# Mutating a minibinder against a TlpA family disulfide reductase

The target was a TlpA family protein disulfide reductase from Bacteroidaceae.

Target sequence: MGSLHFTVSLNDNTLVVASDLLGKVAVLVFFHTECPDCQKEFPVVQRLYDYYRDNSTVKIYCISREEPADEVAAYWQENGLTIPYSPQSGREVYNLFSERGIPRIYVSDKHLVVYSVYSDNPIATFEQLKSDVEYCLNGN

Starting binder sequence: MTEYEITLPDGWNASAKLTLDPERPAHNAGRFTSEDGSKELLIQLFENEDGQIEALVFLRTDDGESRTEDPDGPADTEAEVRAAVEEAIEELQ

Computed backbone of the complex, before any changes:
């Protein structure tokens, strides 16, 4: 079975290619800052990011569905978010994963195989995301 | 733990069992690979804020393309869960 494929550039200009995530547990969050459910989800993802900040095996990235860098940067600053993010001017990366709906969260295991997917009803909780990450870290 | 039987389309196994385990917060109800190995199907079941069951269906192909479908929901019965999941799988095919 094929693994995830994507390429994004983060807000610090770091390039992330899906194959770089081999051996890692990844949490990929697709969003738009004007989406109310995304606004409820961001604090959850920030808490998860803070929890795993010193664990180099866990990678957490926010990828806009279709929202340019200046708007995302303004929202991050206004709301005190520090999660690495990739602004996208179009939906090309989002459309590799989904046809509709945000927030959309994908948790992938150490083999780049999607373990779980979350949507907007209900949005993912910290406990759900942490449980998924721990499961993937332990090789289950 | 609740189990649901569904029918997969041609090119997959004829039937599959989905599991909703409330003691496992990871809501991975079932994962299936197509007979030729070119596709993977991940099905999740979870309880929403009103206590009803919702599903999320994820399809990935070996060329790296993926799609997610939110089945019509929410569902209160086993038959409704099965119908919603089977309909979403057909939409992704």
């Amino acid at each position: 079975m094929g693994s995830l494929h994507f390429t994004v550039s983060l807000n610090d200009n770091t390039l992330v290619v899906a194959s770089d995530l081999l051996g890692k547990v990844a949490v990929l969050v697709f969003f738009h800052t004007e989406c109310p459910d995304c606004q409820k989800e961001f604090p959850v993802v920030q808490r998860l990011y803070d929890y795993y900040r010193d664990n180099s095996t866990v990678k957490i990235y926010c990828i806009s569905r279709e929202e340019p860098a200046d708007e995302v940067a303004a929202y991050w600053q206004e709301n005190g978010l520090t999660i690495p993010y990739s602004p996208q001017s179009g939906r090309e990366v989002y459309n590799l994963f989904s046809e509709r709906g945000i927030p959309r969260i994908y948790v992938s295991d150490k083999h780049l195989v999607v373990y779980s997917v979350y949507s907007d009803n209900p949005i993912a909780t910290f406990e759900q995301l942490k449980s998924d990450v721990e499961y993937c870290l332990n090789g289950n | 733990m609740t189990e649901y039987e569904i029918t997969l389309p041609d090119g997959w196994n004829a039937s599959a069992k989905l599991t909703l385990d409330p003691e496992r917060p990871a809501h991975n109800a079932g994962r299936f690979t197509s007979e030729d190995g070119s596709k993977e199907l991940l099905i999740q079941l979870f309880e929403n804020e009103d206590g009803q069951i919702e599903a999320l269906v994820f399809l990935r192909t070996d060329d790296g393309e993926s799609r997610t479908e939110d089945p019509d929901g929410p569902a209160d019965t086993e038959a409704e869960v099965r119908a919603a999941v089977e309909e979403a799988i057909e939409e992704l095919q």

All structures and binding outcomes came from computational predictions of the complex, not from measurements.

## The binder's sheet and neighboring loops

In trial 1, aspartate in place of Ser38 and leucine in place of Phe58 were predicted to give a poorer binder than the starting design, which remained the parent sequence. The mutations added charge to a loop and took an aromatic ring from strand 5. Neither design could be placed reliably on the target, so contacts offered no explanation.

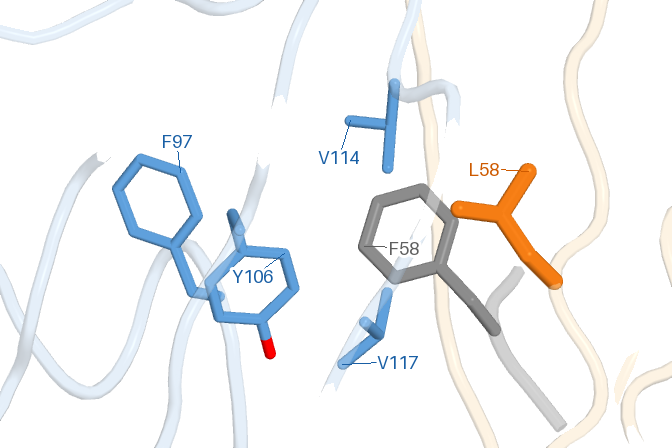
Leucine in place of binder Phe58, with the old side chain gray, the new one orange, and target Phe97, Tyr106, Val114 and Val117 blue. Throughout, dashed lines are the polar contacts of just the one model drawn; the text goes by what most predictions agree on, which may be fewer bonds.

Trial 2 examined histidine in place of Ala26 and phenylalanine in place of Asn48. Predicted binding was diminished. Both added bulk, in a loop and on strand 4 respectively, but the binder's position stayed uncertain and the pair was dropped.

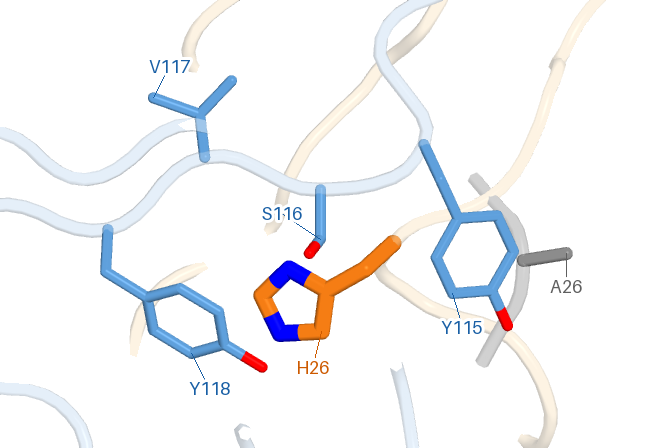
Histidine in place of binder Ala26, with target Tyr115 to Tyr118 and the old binder overlaid on the new pose.

In trial 3, aspartate in place of Gln44 and valine in place of Ser66 made the binder inferior to the parent sequence in modelled binding. Strand 4 received a shorter, acidic side chain and strand 6 lost a hydroxyl, with no dependable complex to show which mattered.

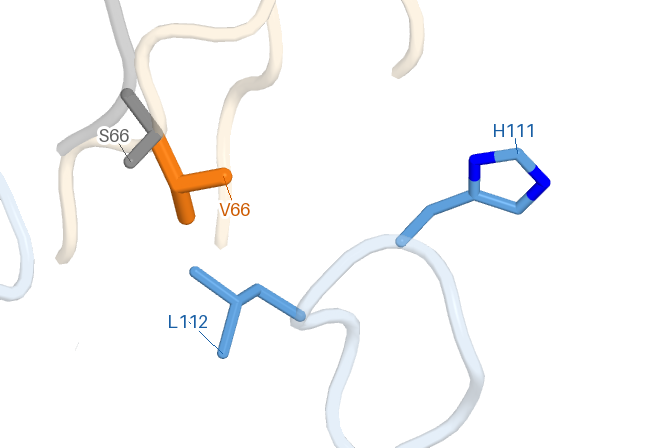
Valine in place of binder Ser66, with target His111 and Leu112 and the old binder overlaid on the new pose.

Against the parent sequence, trial 4's methionine in place of Asn28, serine in place of Asp62 and tryptophan in place of Ser66 were predicted to leave a poorer binder. Two loops changed and strand 6 gained a large ring, but the binding mode remained unresolved.

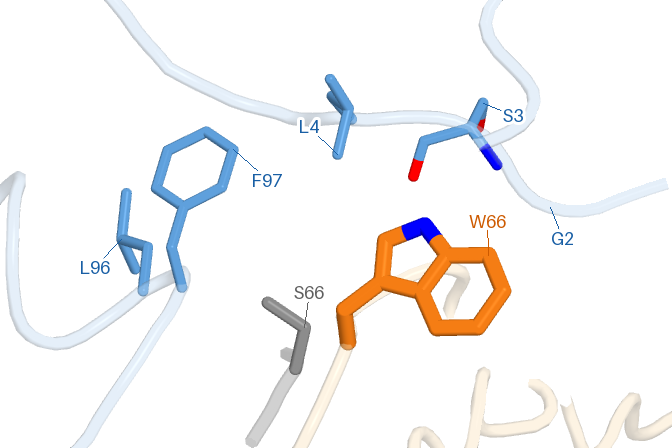
Tryptophan in place of binder Ser66, with target Gly2, Ser3, Leu4, Leu96 and Phe97.

Trial 5 tested leucine in place of Phe58, asparagine in place of Asp62 and serine in place of Thr68. Computed binding was weakened. These fairly conservative mutations trimmed side chains on strands 5 and 6 and removed a charge between them, again without yielding trustworthy contacts.

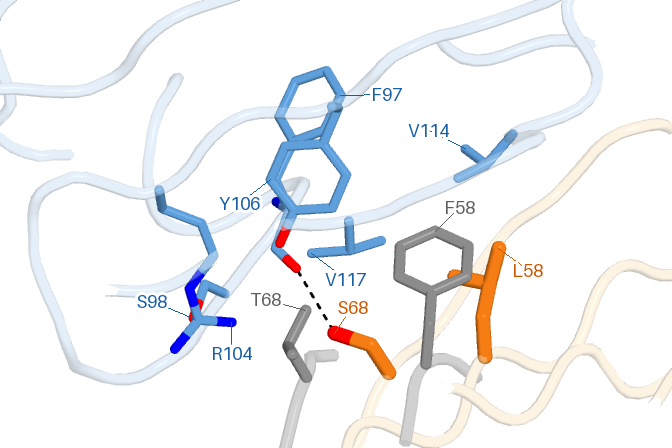
Serine in place of binder Thr68 and leucine in place of Phe58, with target Phe97, Ser98, Tyr106, Val114 and Val117.

In trial 6, arginine in place of Lys39 and glutamate in place of Asp70 put expected binding below that of the parent sequence. Both preserved charge, on strand 4 and in a loop respectively. The docking was too uncertain to explain the decline.

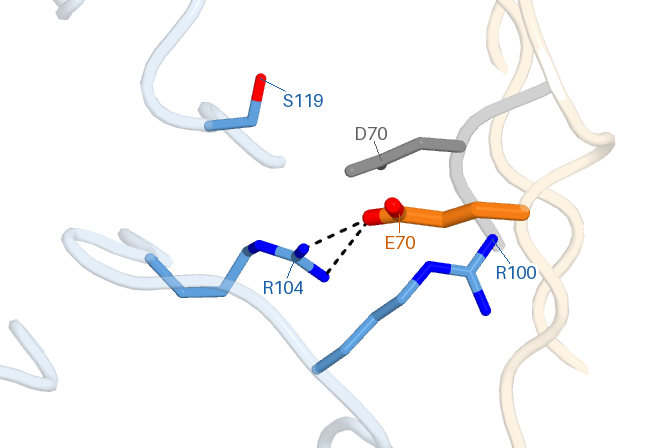
Glutamate in place of binder Asp70, with target Arg100, Arg104 and Ser119.

Trial 7 combined histidine in place of Arg31, lysine in place of Arg60 and asparagine in place of Asp70, and was predicted to give a poorer binder. Strands 3 and 5 each lost an arginine, though position 60 stayed positive. No convincing complex emerged.

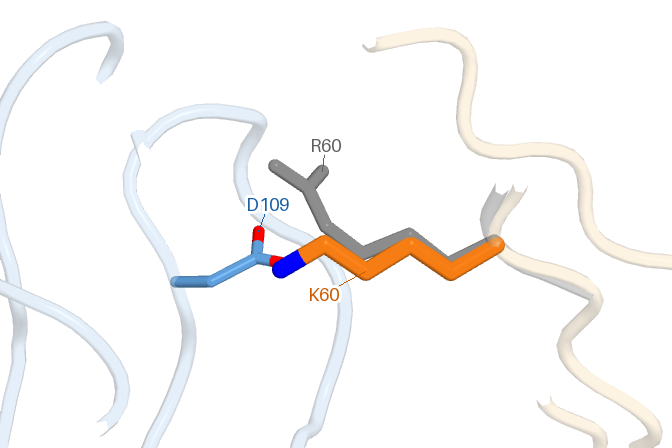
Lysine in place of binder Arg60, with target Asp109 and the old binder overlaid on the new pose.

Trial 8 examined leucine in place of both Ser66 and Glu69. Modelled binding was reduced, and the more hydrophobic strand 6 did not settle the binder's placement. Valine, tryptophan and leucine at position 66 had all accompanied declines, though always alongside other mutations.

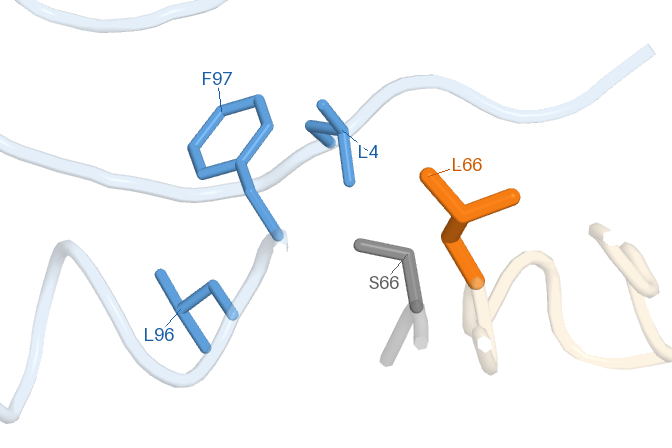
Leucine in place of binder Ser66, with target Leu4, Leu96 and Phe97.

In trial 9, alanine in place of Arg31 and arginine in place of Phe58 left predicted binding about on par with the parent sequence. A positive charge effectively moved from strand 3 to strand 5. A tie between two uncertainly docked designs said little about either position, and the starting design was retained.

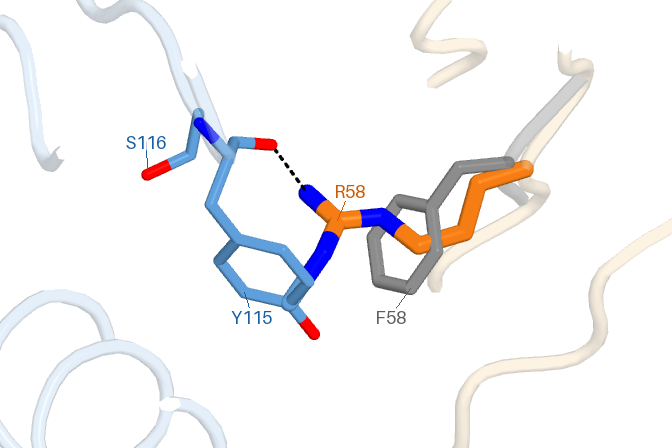
Arginine in place of binder Phe58, with target Tyr115 and Ser116 and the old binder overlaid on the new pose.

Against the parent sequence, trial 10's glutamine in place of both His27 and Arg60 was predicted to give a far better binder. The complex was now well defined. On strand 5, binder Gln60 rested against target Gly2, Ser3 and Val113 and hydrogen-bonded to the backbone of target Ser3, Leu112 and Val114. Binder Gln27, in a loop, only grazed target Tyr115.

A neutral amide can both donate and accept hydrogen bonds, which may have suited this exposed backbone better than arginine or the lysine of trial 7. The contacts pointed toward Gln60, but neither mutation was tested alone. The double mutant became the parent sequence.

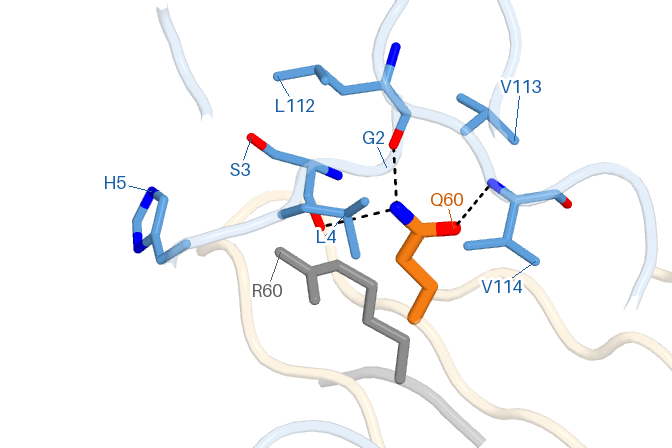
Glutamine in place of binder Arg60, with target Gly2 to His5 and Leu112 to Val114.

## The edges of the interface

Trial 11 examined proline in place of Glu23 and arginine in place of Glu49, both in loops. Predicted binding was greatly diminished, and the pair was discarded. Binder Glu23 had brushed target Gln128, while binder Glu49 had hydrogen-bonded through its backbone to target Asn121. The variant no longer docked reliably. Proline's restricted backbone or the charge reversal could have been responsible, but the contacts could not tell them apart.

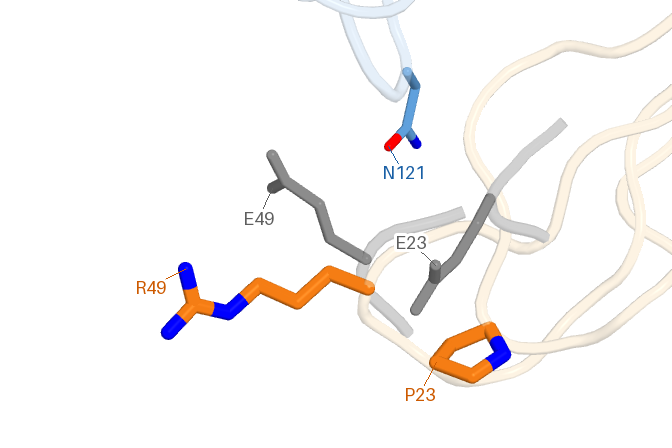
Arginine in place of binder Glu49 and proline in place of Glu23, with target Asn121 and the variant overlaid on the earlier pose.

In trial 12, histidine in place of Asp62 and phenylalanine in place of Glu65 made the binder inferior to the parent sequence in computed binding. Binder Asp62 had lightly touched target Met1, Gly2 and Ser3, and histidine kept only faint contact with Met1 and Ser3. On strand 6, phenylalanine lost glutamate's marginal contact with target Ser3. The backbone hydrogen bond between binder Thr61 and target Ser3 also disappeared, suggesting that the rings disturbed pairing with the target's N-terminus.

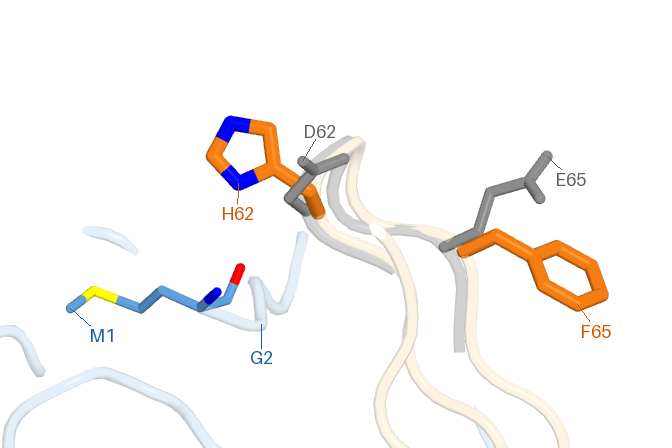
Histidine in place of binder Asp62 and phenylalanine in place of Glu65, with target Met1 and Gly2.

Trial 13 introduced phenylalanine in place of Leu20, proline in place of Asn28 and methionine in place of Glu54, which were predicted to leave binding essentially unchanged. Binder position 20, on strand 2, made no lasting target contact either way, and position 54, on strand 5, still skimmed target Asn121. Binder Pro28 and Leu42 gained packing against target Tyr115, and binder Glu69 no longer lay near the like-charged target Glu99. These apparently useful changes brought no net gain and were not kept.

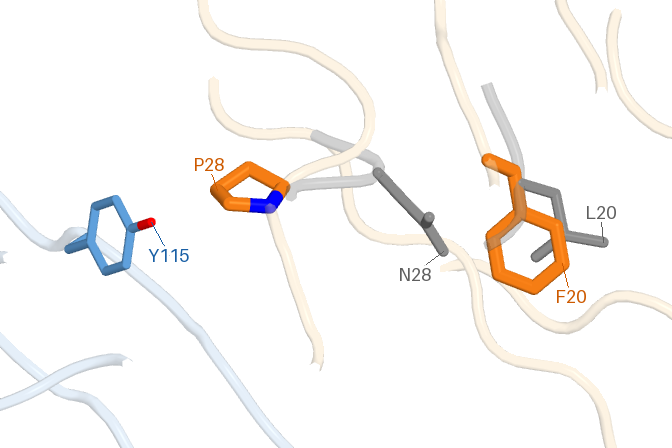
Proline in place of binder Asn28 and phenylalanine in place of Leu20, with target Tyr115.

## Strand 6 and the adjoining binding face

Trial 14 tested tyrosine in place of Asp62 and valine in place of Thr68. Modelled binding was sharply reduced. On strand 6, binder Thr68 had paired backbone to backbone with target Phe97, lain against target Ser98, and used its hydroxyl to bond with the target's Phe97 backbone and Tyr106. Valine, similar in shape but lacking the hydroxyl, contacted Phe97 and Ser98 without any of those hydrogen bonds.

Binder Tyr62 leaned on target Met1, and binder Leu42 and Gln60 gained packing with target Val114. However, binder Phe58 lost its contact with target Val117, and binder Thr61 again lost its bond to target Ser3. The missing hydroxyl was a plausible cause, though a ring at position 62 may also have contributed, as in trial 12. The parent sequence stood.

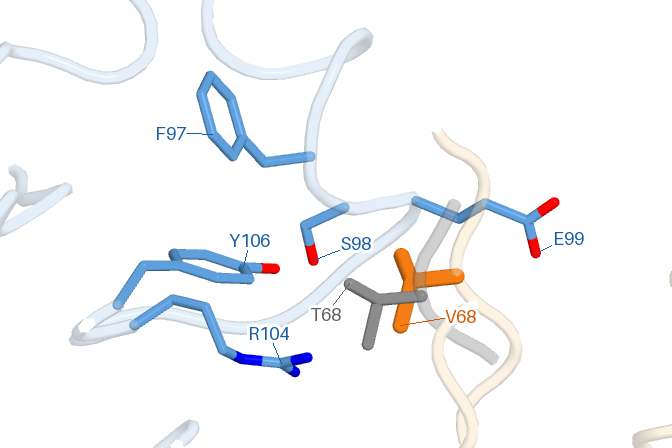
Valine in place of binder Thr68, with target Phe97, Ser98, Glu99, Arg104 and Tyr106.

In trial 15, methionine in place of Glu54, asparagine in place of Asp62 and glycine in place of Asp70 made the binder superior to the parent sequence in predicted binding. Binder position 54 lost its faint contact with target Asn121, while binder Asn62 settled against target Met1 and hydrogen-bonded to its backbone. At binder position 70, a salt bridge to target Arg104 gave way to a hydrogen bond from the glycine backbone.

Nearby, binder Glu69 exchanged its proximity to target Glu99 for a salt bridge with target Arg100, and binder Pro71 met target Ser119. Glycine's flexibility may have let this loop fit more closely, a freedom that the glutamate and asparagine tried earlier would not have offered to the same degree. No mutation was isolated, and all three were carried forward.

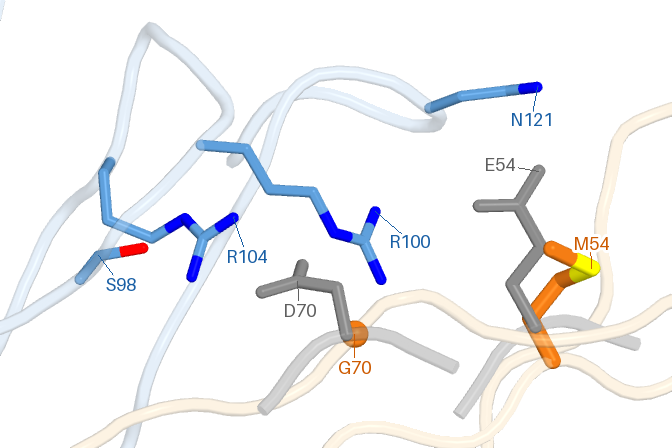
Glycine in place of binder Asp70 and methionine in place of Glu54, with target Ser98, Arg100, Arg104 and Asn121.

Against this parent sequence, trial 16's isoleucine in place of Leu42 and arginine in place of Glu65 were predicted to leave a much poorer binder. On strand 4, Leu42 had packed against target Ser116, whereas isoleucine only grazed target Val114 and Tyr115. Arginine lost glutamate's slight contact with target Ser3.

Binder Asn28 gained a hydrogen bond to the backbone of target Tyr115, but binder Gln60 lost its bond to target Ser3 and binder Thr68 its packing against target Ser98. Isoleucine's branching near the backbone, or the reversed charge, may have shifted how the sheet sat. Neither mutation was kept.

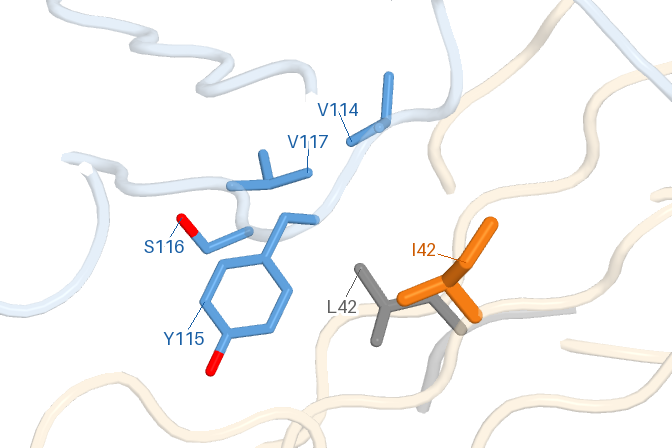
Isoleucine in place of binder Leu42, with target Val114 to Val117.

Trial 17 examined isoleucine in place of Glu69 and leucine in place of Ala88. Computed binding was enhanced, and both entered the parent sequence. Neither new side chain touched the target consistently, and the salt bridge from binder Glu69 to target Arg100 was lost. The gains lay elsewhere: binder Gln27 hydrogen-bonded to target Ser131, the backbone of binder Glu49 bonded to target Asn121, and binder Arg67 formed a salt bridge with target Glu99.

Isoleucine favors strands and leucine favors helices, matching their places on strand 6 and in the binder's helix. They may therefore have steadied the fold, although the contacts could not establish this.

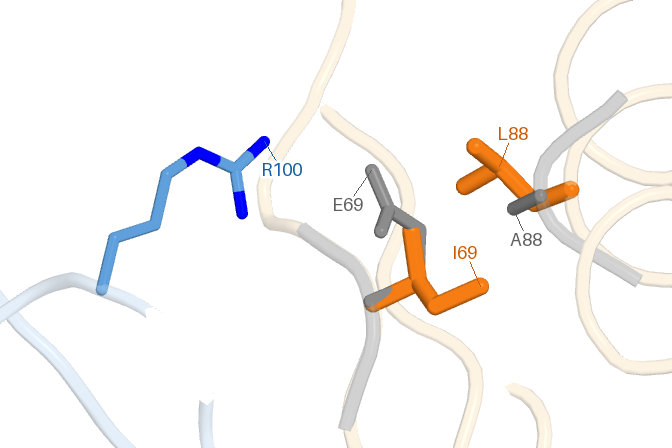
Isoleucine in place of binder Glu69 and leucine in place of Ala88, with target Arg100.

In trial 18, methionine in place of Arg67 and phenylalanine in place of Asp72 made the binder far inferior to the parent sequence in expected binding. Arg67, on strand 6, had formed a salt bridge with target Glu99, and Asp72, in the following loop, another with target Arg100. The hydrophobic replacements could supply neither, and the variant had no reliable placement. Matching these charges probably mattered, though the two losses could not be weighed separately. The pair was rejected.

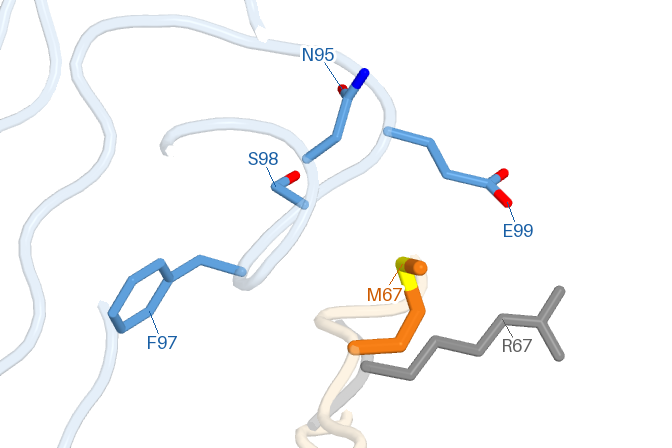
Methionine in place of binder Arg67, with target Asn95, Phe97, Ser98 and Glu99.

## The interface as a whole

The best design came from trial 17. It had a confidently modelled interface and was predicted to bind far better than the start. Its new residues were Gln27, Met54, Gln60, Asn62, Ile69, Gly70 and Leu88.

Final binder sequence: MTEYEITLPDGWNASAKLTLDPERPAQNAGRFTSEDGSKELLIQLFENEDGQIMALVFLQTNDGESRTIGPDGPADTEAEVRAAVEELIEELQ

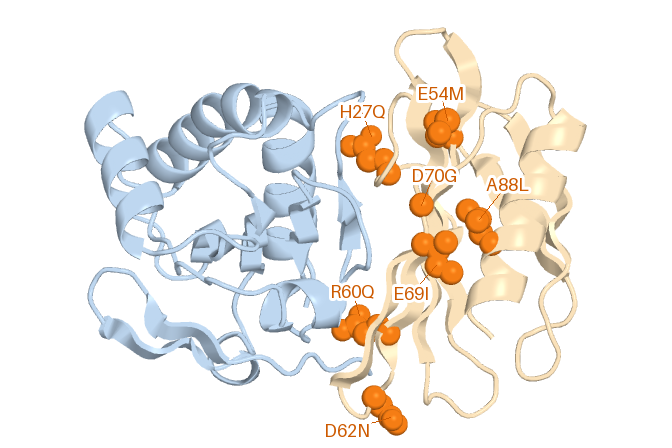
The whole final complex, with the target pale blue, the binder pale orange and side chains that differ from the start as orange spheres.

The predictions favored a binder sheet that met exposed target backbone with neutral polar side chains. Glutamine at binder position 60 bonded to target Ser3, Leu112 and Val114, beside the backbone pairing of binder Thr61 with Ser3. Threonine at position 68 engaged target Phe97 and Tyr106, and serine at 66 reached the backbone of target Leu96. Binder Arg31 and Gln44 added bonds to the backbone of target Tyr115 and Val117, respectively.

Around these bonds, the favored design used hydrophobic packing: binder Phe58 against target Tyr106, Val114 and Val117, binder Leu56 against target Val117, binder Leu42 against target Ser116, and binder Pro25 and Phe46 against target Tyr118. It met target Glu99 and Arg100 with a positive side chain at position 67 and a negative one at 72, with a flexible glycine at 70.

The predictions disfavored variants with rings at binder position 62, hydrophobic replacements at 66, valine at 68, isoleucine at 42 with arginine at 65, proline at 23 with arginine at 49, or loss of the charges at 67 and 72. Because mutations always came in groups, each single-position preference remained an inference. Overall, the models favored preserving the backbone hydrogen bonds and matching the target's charged loop over simply adding packing.